The target was 6-carboxy-5,6,7,8-tetrahydropterin synthase: MYEVRVEADFVAAHFLTDYHGKCERLHGHNYRVLAHAQGTELDEGGMLFDFGILKKALREVCAQLDHRNLNDFSFFNGNPSAERIAEFIFTEIKKLSPDCPLVAVDVYETPTSRARFYQENRLVLKS

The starting binder was a nanobody: QVQLQESGGGLVQAGGSLRLSCAASGNVEFIYKMGWYRQAPGKEREFVAAITSRGSTKYADSVKGRFTISRDNAKNTVYLQMNSLKPEDTAVYYCASNSLYYWGQGTQVTVSS

Co-folded model of the target and the binder:
């Protein structure tokens, strides 16, 4: 099993609403994002996937979010949690690069708090 | 979205050569692998050759040494140079990308004896 990983970041603001409908105040984070691809086979050049292509895709998706209020994005349905941000980034990378064997996206809301989105059968050793 | 357009097919006598082209358009900067498949009448589509964005290649055993795949990343175009053609190479040749997610419409190659 092989894995490649790339990272990018973006800065954005958001607020969440609790289960009683009470909104927190708008605040910002420096989000750190990791994208993970995995597979069991390498090409004839010994690569699972091109780092440059994956990194470019990640950076382009992060640029969509950068310096924005995430509550303005309809995808998040009014609650742009780190979990939903990870799902958005994963989804958008797969739209750009369906070839990529992307298995997970990590979003760090702080240096010690992260959420991960991954597909069903993530970390599968077979393609 | 990615669109693929093949060209360069035609009729050629056995022993001859043809060069197929596949031009990609759309979100082409994220294409990792492109390749060629072929389908003869009444047969299943079969792999011919593939090339990665970094130039690594793979060939079906039936075409090794006769066919060469190449890629011009600046033009987002993949080529299949087909030499020493045989009647059994007669098929519709399809360009494919992104793990067979995108396909072209195909170009006919006919090799006469």
């Amino acid at each position: 099993m092989y894995e490649v990983r790339v990272e990018a970041d973006f800065v954005a603001a958001h607020f969440l609403t609790d289960y009683h409908g009470k909104c927190e105040r708008l605040h910002g984070h420096n989000y750190r994002v990791l994208a993970h691809a995995q597979g069991t086979e390498l090409d004839e050049g010994g690569m699972l996937f091109d780092f440059g292509i994956l990194k470019k895709a990640l950076r382009e998706v992060c640029a969509q979010l950068d310096h924005r209020n995430l509550n303005d994005f309809s995808f998040f349905n009014g609650n742009p949690s780190a979990e939903r941000i990870a799902e958005f980034i994963f989804t958008e990378i797969k739209k750009l690069s369906p070839d990529c064997p992307l298995v997970a996206v990590d979003v760090y809301e702080t240096p010690t708090s992260r959420a991960r989105f991954y597909q069903e059968n993530r970390l599968v050793l077979k393609s | 979205q990615v669109q693929l357009q093949e060209s360069g097919g035609g009729l050629v006598q056995a022993g001859g050569s043809l060069r197929l082209s596949c031009a990609a358009s759309g979100n082409v900067e994220f294409i990792y692998k492109m390749g060629w498949y072929r389908q003869a009448p009444g047969k299943e589509r079969e792999f011919v050759a593939a090339i990665t964005s970094r130039g690594s290649t793979k060939y079906a055993d039936s075409v090794k040494g006769r066919f060469t795949i190449s890629r011009d990343n600046a033009k987002n175009t993949v080529y299949l140079q087909m030499n020493s053609l045989k009647p059994e190479d007669t098929a519709v040749y399809y360009c494919a990308s992104n793990s067979l997610y995108y396909w072209g419409q195909g170009t006919q190659v006919t090799v006469s004896s």

The site combined a helical surface of the target (I53, K56, A57, E60, L96) with two loop segments, D43 to D50 and S97 to D99. The binder's CDR1 lay against the helices and reached both loops, CDR2 faced the first loop, and CDR3 met the second. Residues are numbered sequentially along each chain, without an antibody scheme. All structures and binding effects described here were computed, not measured. Each variant was compared with the template, the best design up to that point.

The first variant combined N27D and F30L in CDR1, and its predicted affinity was lower. In the template, N27 only grazed the target's L96, whereas F30 lay against the target's I53, K56, A57, E60, L96 and S97. The variant had no reliable pose. A smaller side chain may have covered this patch less well, but the two replacements could not be separated.

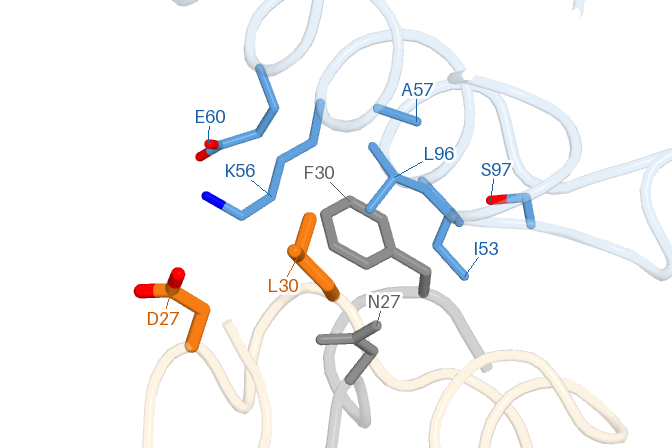
F30L and N27D near the target's I53, K56, A57, E60, L96 and S97, with old side chains gray, new ones orange and target residues blue. Throughout, dashed lines are the polar contacts of just the one model drawn; a bond that most other predictions lack is treated as absent in the text.

F30P with N98L was disfavored by the calculation. The binder's F30 and N98 had made backbone hydrogen bonds to the target's S97 and D99, respectively. Proline has neither an aromatic ring nor an amide hydrogen, and leucine put a nonpolar group beside an acid. Either could have mattered, but no dependable pose emerged.

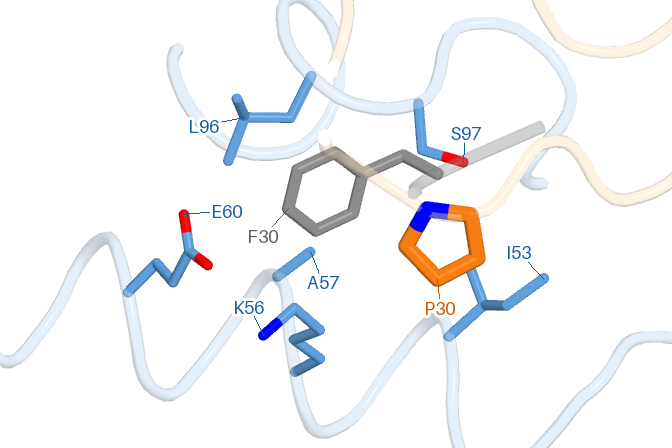
F30P by the target's I53, K56, A57 and L96, with the variant laid onto the earlier design's pose.

The CDR3 pair S97D and S99T scored below the template. The binder's S99 had hydrogen-bonded to the target's D99, which the binder's S97 barely reached. The new aspartate may have been repelled by that carboxylate, although the variant could not be placed with confidence.

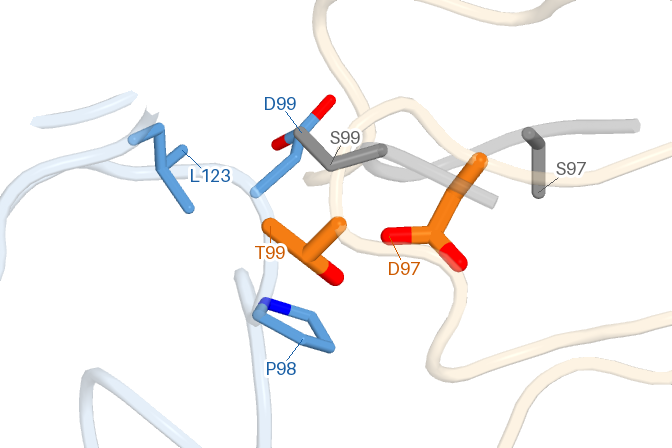
S99T and S97D beside the target's P98 and D99.

T52N with N98S outperformed the starting design in silico. In CDR2, T52 had simply rested against the target's D43, whereas N52 hydrogen-bonded to it, as suits an amide facing a carboxylate. In CDR3, S98 gave up the packing and backbone bond of N98, only brushing the target's D99. The binder's Y32 also traded contact with the target's I53 for M47, and its S56 lost a bond to the target's G45. The new hydrogen bond was a plausible source of the gain, though neither replacement was tested alone. Both entered the template.

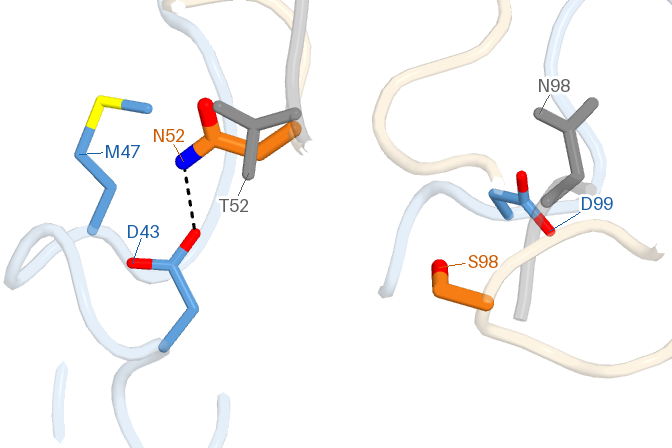
N98S and T52N with the target's D43, M47 and D99, the old binder laid onto the new pose.

Y32H in CDR1 raised predicted affinity further and was carried forward. Histidine kept tyrosine's hydrogen bond to the target's D43 and its packing on M47, F49 and D50, lost contact with L48, and added a bond to the backbone of D50. The binder's N52, S53 and S56 also gained packing against this loop. A compact ring with polar nitrogens seemed to suit a spot that mixed acids with hydrophobic side chains.

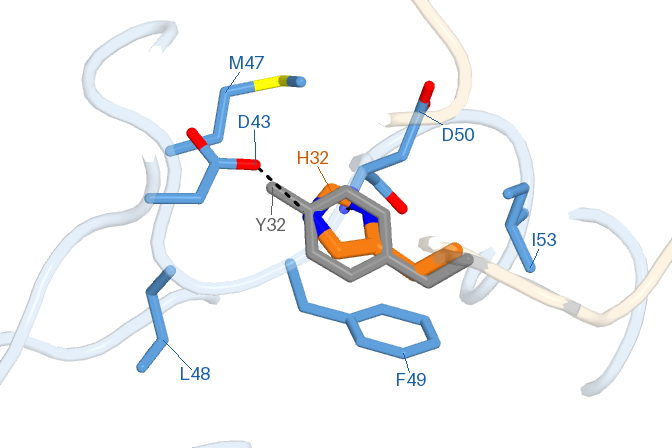
Y32H among the target's D43, M47, L48, F49 and D50.

A variant carrying F30H and S99G scored far below the template and had no trustworthy pose. It put a polar ring where F30 had covered the target's helical patch, and removed the CDR3 hydroxyl beside the target's D99. Both parts of the interface may have suffered.

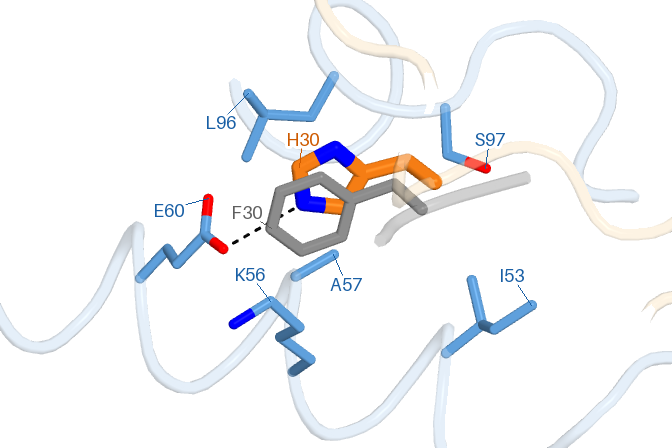
F30H against the target's I53, K56, A57, E60, L96 and S97.

S98H with L100E in CDR3 left predicted affinity essentially unchanged. H98 reached the target's F49 and D99, where serine had hardly touched, while E100 stayed as marginal to the interface as leucine had been. The added packing brought no net benefit, and the template was retained.

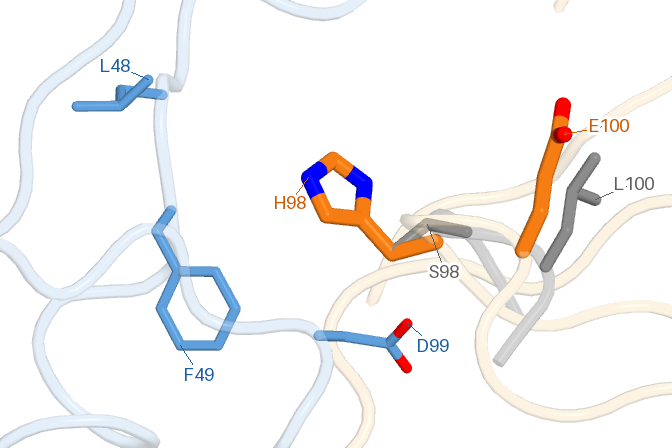
S98H and L100E near the target's L48, F49 and D99.

H32Y with S56K was strongly disfavored by the calculation, and no credible pose was found. The binder's H32 had bonded to the target's D43 and D50, and its S56 had packed on E44. The reversion alone would only have restored the preceding template, which did have a pose. Lysine therefore seemed poorly accommodated in CDR2, despite the nearby acid.

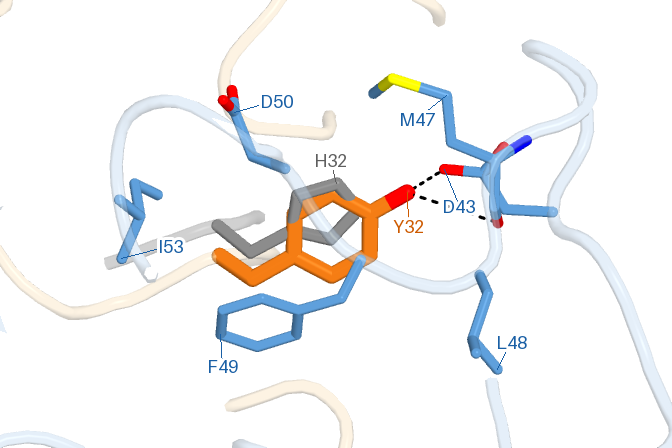
H32Y beside the target's D43, M47, F49 and D50.

M34L with S99T scored above the template and replaced it. Neither methionine nor leucine at the binder's position 34 made steady contact with the target, and T99 kept serine's hydrogen bonds and packing with the target's D99. The contacts thus did not explain the gain, which might have come from better internal packing or a stiffer CDR3. Threonine's acceptance here cast suspicion on S97D in the earlier pair.

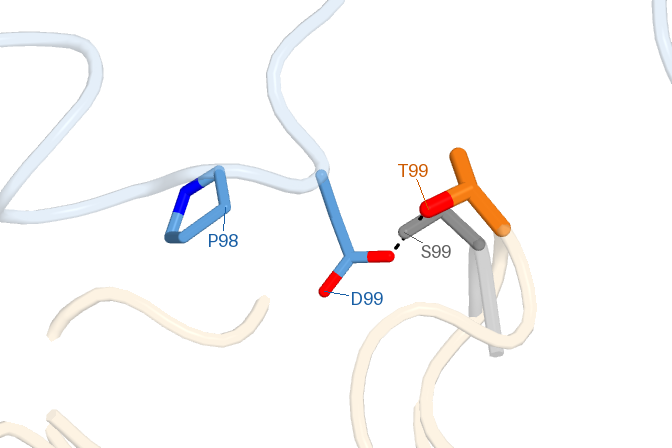
S99T next to the target's P98 and D99.

Predicted affinity was much lower with E29M and Y102R. In CDR1, E29 had packed on the target's K56, albeit near the like charge of E60, and methionine made only glancing contacts. In CDR3, R102 lost tyrosine's contact with the target's P98. The binder's S97 and T99 also lost their hydrogen bonds to D99 of the target, which a new backbone bond from H32 apparently could not offset.

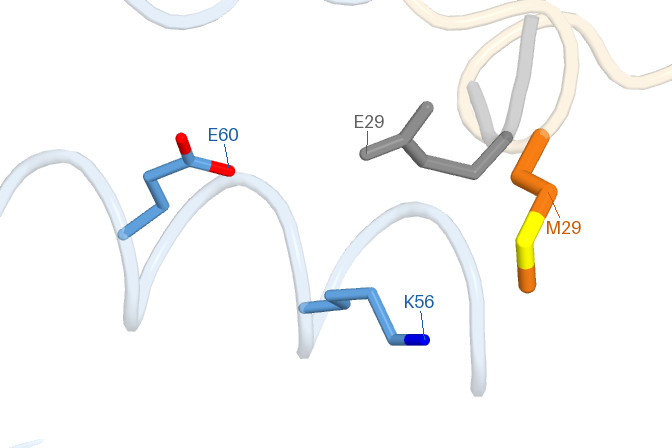
E29M near the target's K56 and E60.

Y101G, a single replacement in CDR3, underperformed by a wide margin in silico. The tyrosine had packed on the target's P98, a common pairing of aromatic and proline rings, while glycine scarcely touched the target. The binder's T99 also lost its bonds and packing with the target's D99, suggesting that the tyrosine helped hold CDR3 in place.

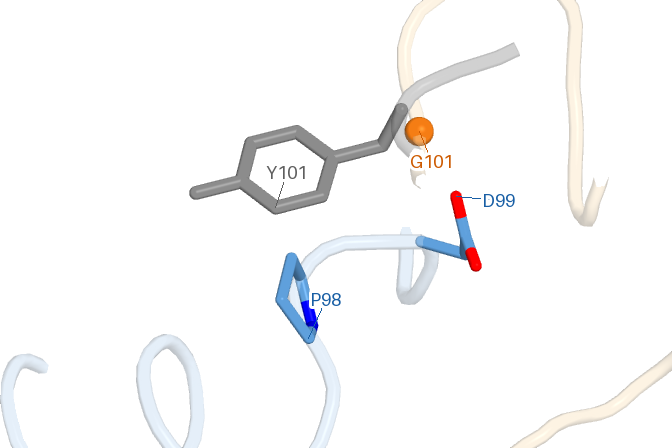
Y101G beside the target's P98 and D99.

I31E in CDR1 also scored far below the template. Isoleucine had only skimmed the target's I53, but glutamate brought a negative charge close to the target's D99. The binder's S98 gained bonds to that aspartate while its S97 lost one, and its K33 lost a salt bridge to the target's E44. Charge repulsion probably disturbed the interface well beyond this peripheral position.

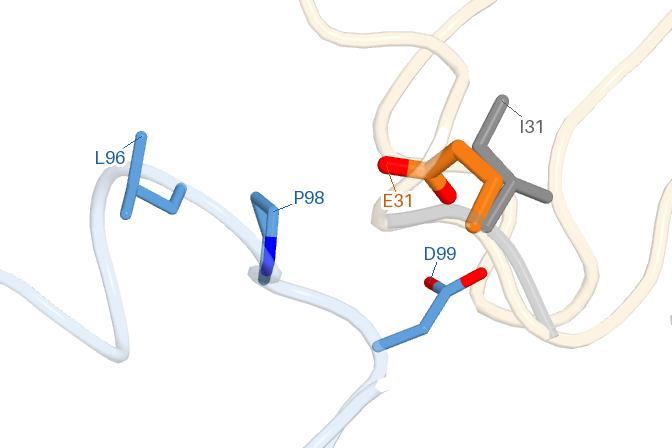
I31E near the target's L96, P98 and D99.

F30L on its own gave lower predicted affinity. Leucine kept the backbone bond to the target's S97 and packed on I53, K56, A57 and L96, but no longer on E60 or S97. The binder's E29 gained a salt bridge to K56 and moved clear of E60, yet this did not make up the loss. The patch appeared to prefer a broad aromatic surface to a smaller aliphatic one.

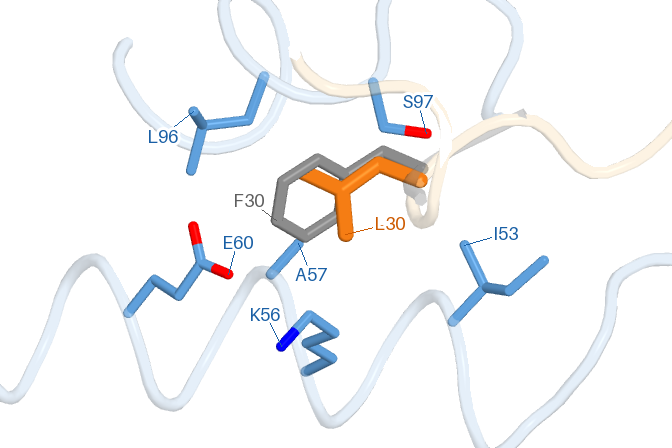
F30L against the target's I53, K56, A57, E60, L96 and S97.

K58Q in CDR2 scored about level with the template and was not kept. Glutamine packed on the target's E44 as lysine had, although the binder's S56 lost its contact there. A positive charge seemed dispensable at this position.

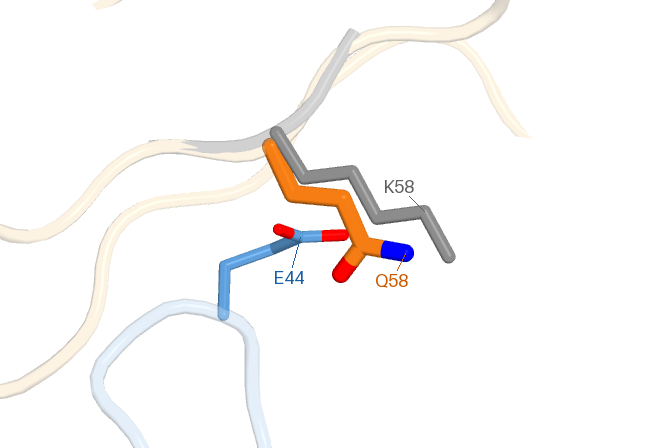
K58Q beside the target's E44.

The calculation heavily disfavored H32Q with S53R. Q32 preserved the hydrogen bonds to the target's D43 and the backbone of D50, but kept only F49 of the ring's packing partners. In CDR2, R53 gave up serine's hydrogen bond to D50 and lay on the target's I53 instead of pairing with the acid. Lost ring packing, excess bulk in CDR2, or both could have been responsible.

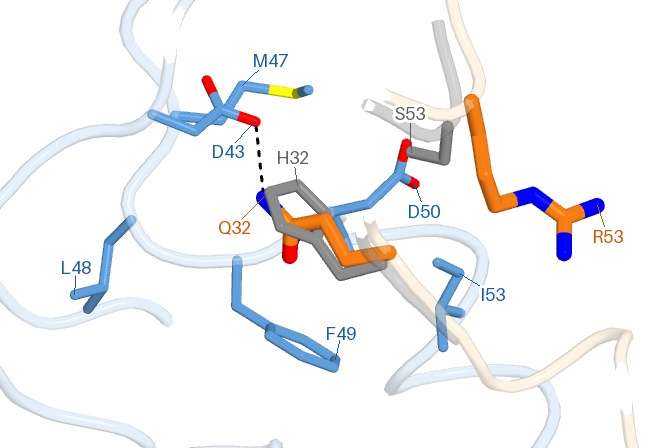
H32Q and S53R with the target's D43, M47, F49, D50 and I53.

F30D with S97H greatly reduced predicted affinity and left the pose unresolved. Aspartate replaced the ring that had covered the target's largely nonpolar patch, close to the acidic E60. Histidine replaced the small CDR3 serine that bonded to the target's D99. Both were plausible liabilities.

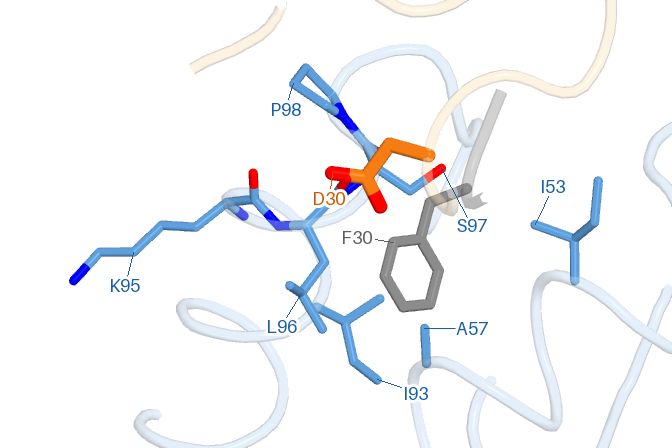
F30D near the target's I53, A57, L96 and S97, with the variant laid onto the earlier design's pose.

Y102R alone underperformed the template in silico. As before, arginine found no steady contact where tyrosine had packed on the target's P98. The penalty was smaller than with E29M included, implying that the methionine had added to that earlier loss.

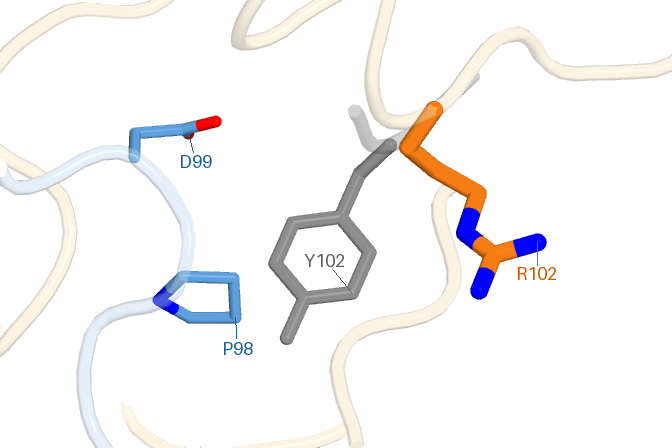
Y102R near the target's P98 and D99.

T57K with S97R scored below the template. In CDR2, lysine remained at the fringe of the target's E44, like threonine before it. In CDR3, R97 exchanged serine's hydrogen bond for a salt bridge to the target's D99 and packed on P98. These apparently good contacts did not account for the decline, and neither replacement could be blamed alone.

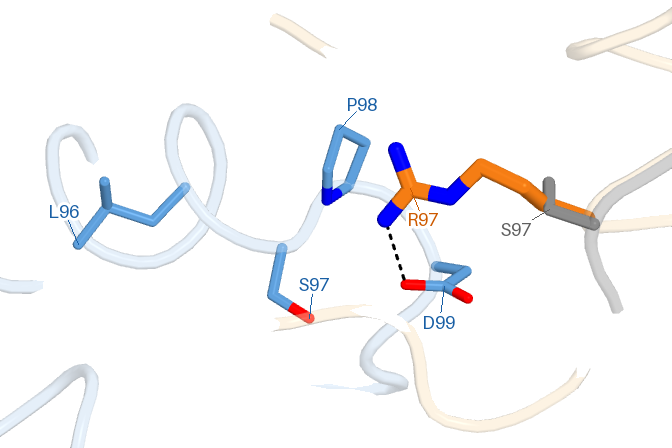
S97R with the target's L96, S97, P98 and D99.

The best design carried Y32H, M34L, T52N, N98S and S99T. Its predicted affinity was far higher than that of the starting nanobody, and its interface was modelled with moderate confidence.

Its sequence was: QVQLQESGGGLVQAGGSLRLSCAASGNVEFIHKLGWYRQAPGKEREFVAAINSRGSTKYADSVKGRFTISRDNAKNTVYLQMNSLKPEDTAVYYCASSTLYYWGQGTQVTVSS

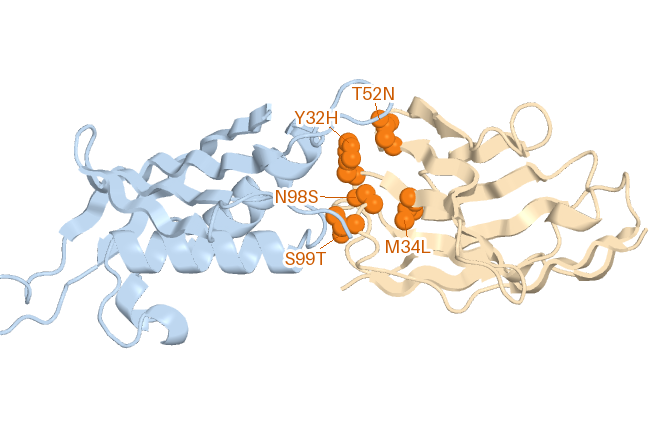
The final complex, with the target pale blue, the binder pale orange and side chains that differ from the start as orange spheres.

Overall, the predictions favored aromatic rings on the target's nonpolar surfaces: the binder's F30 on the helical patch around I53, A57 and L96, and its Y101 and Y102 on P98. Against the target's acids they favored compact hydrogen-bonding side chains, with the binder's H32, N52 and S53 facing D43 and D50, and its S97 and T99 facing D99. Histidine at position 32 supplied both bonding and ring packing, and glutamate was preferred to methionine at position 29, beside the target's K56.

The calculations argued against shrinking or removing the aromatic anchors and against placing an acid at binder position 31, near the target's D99. They also gave no support to matching this acidic site with added positive charge, since every variant that introduced a lysine or arginine scored below its template.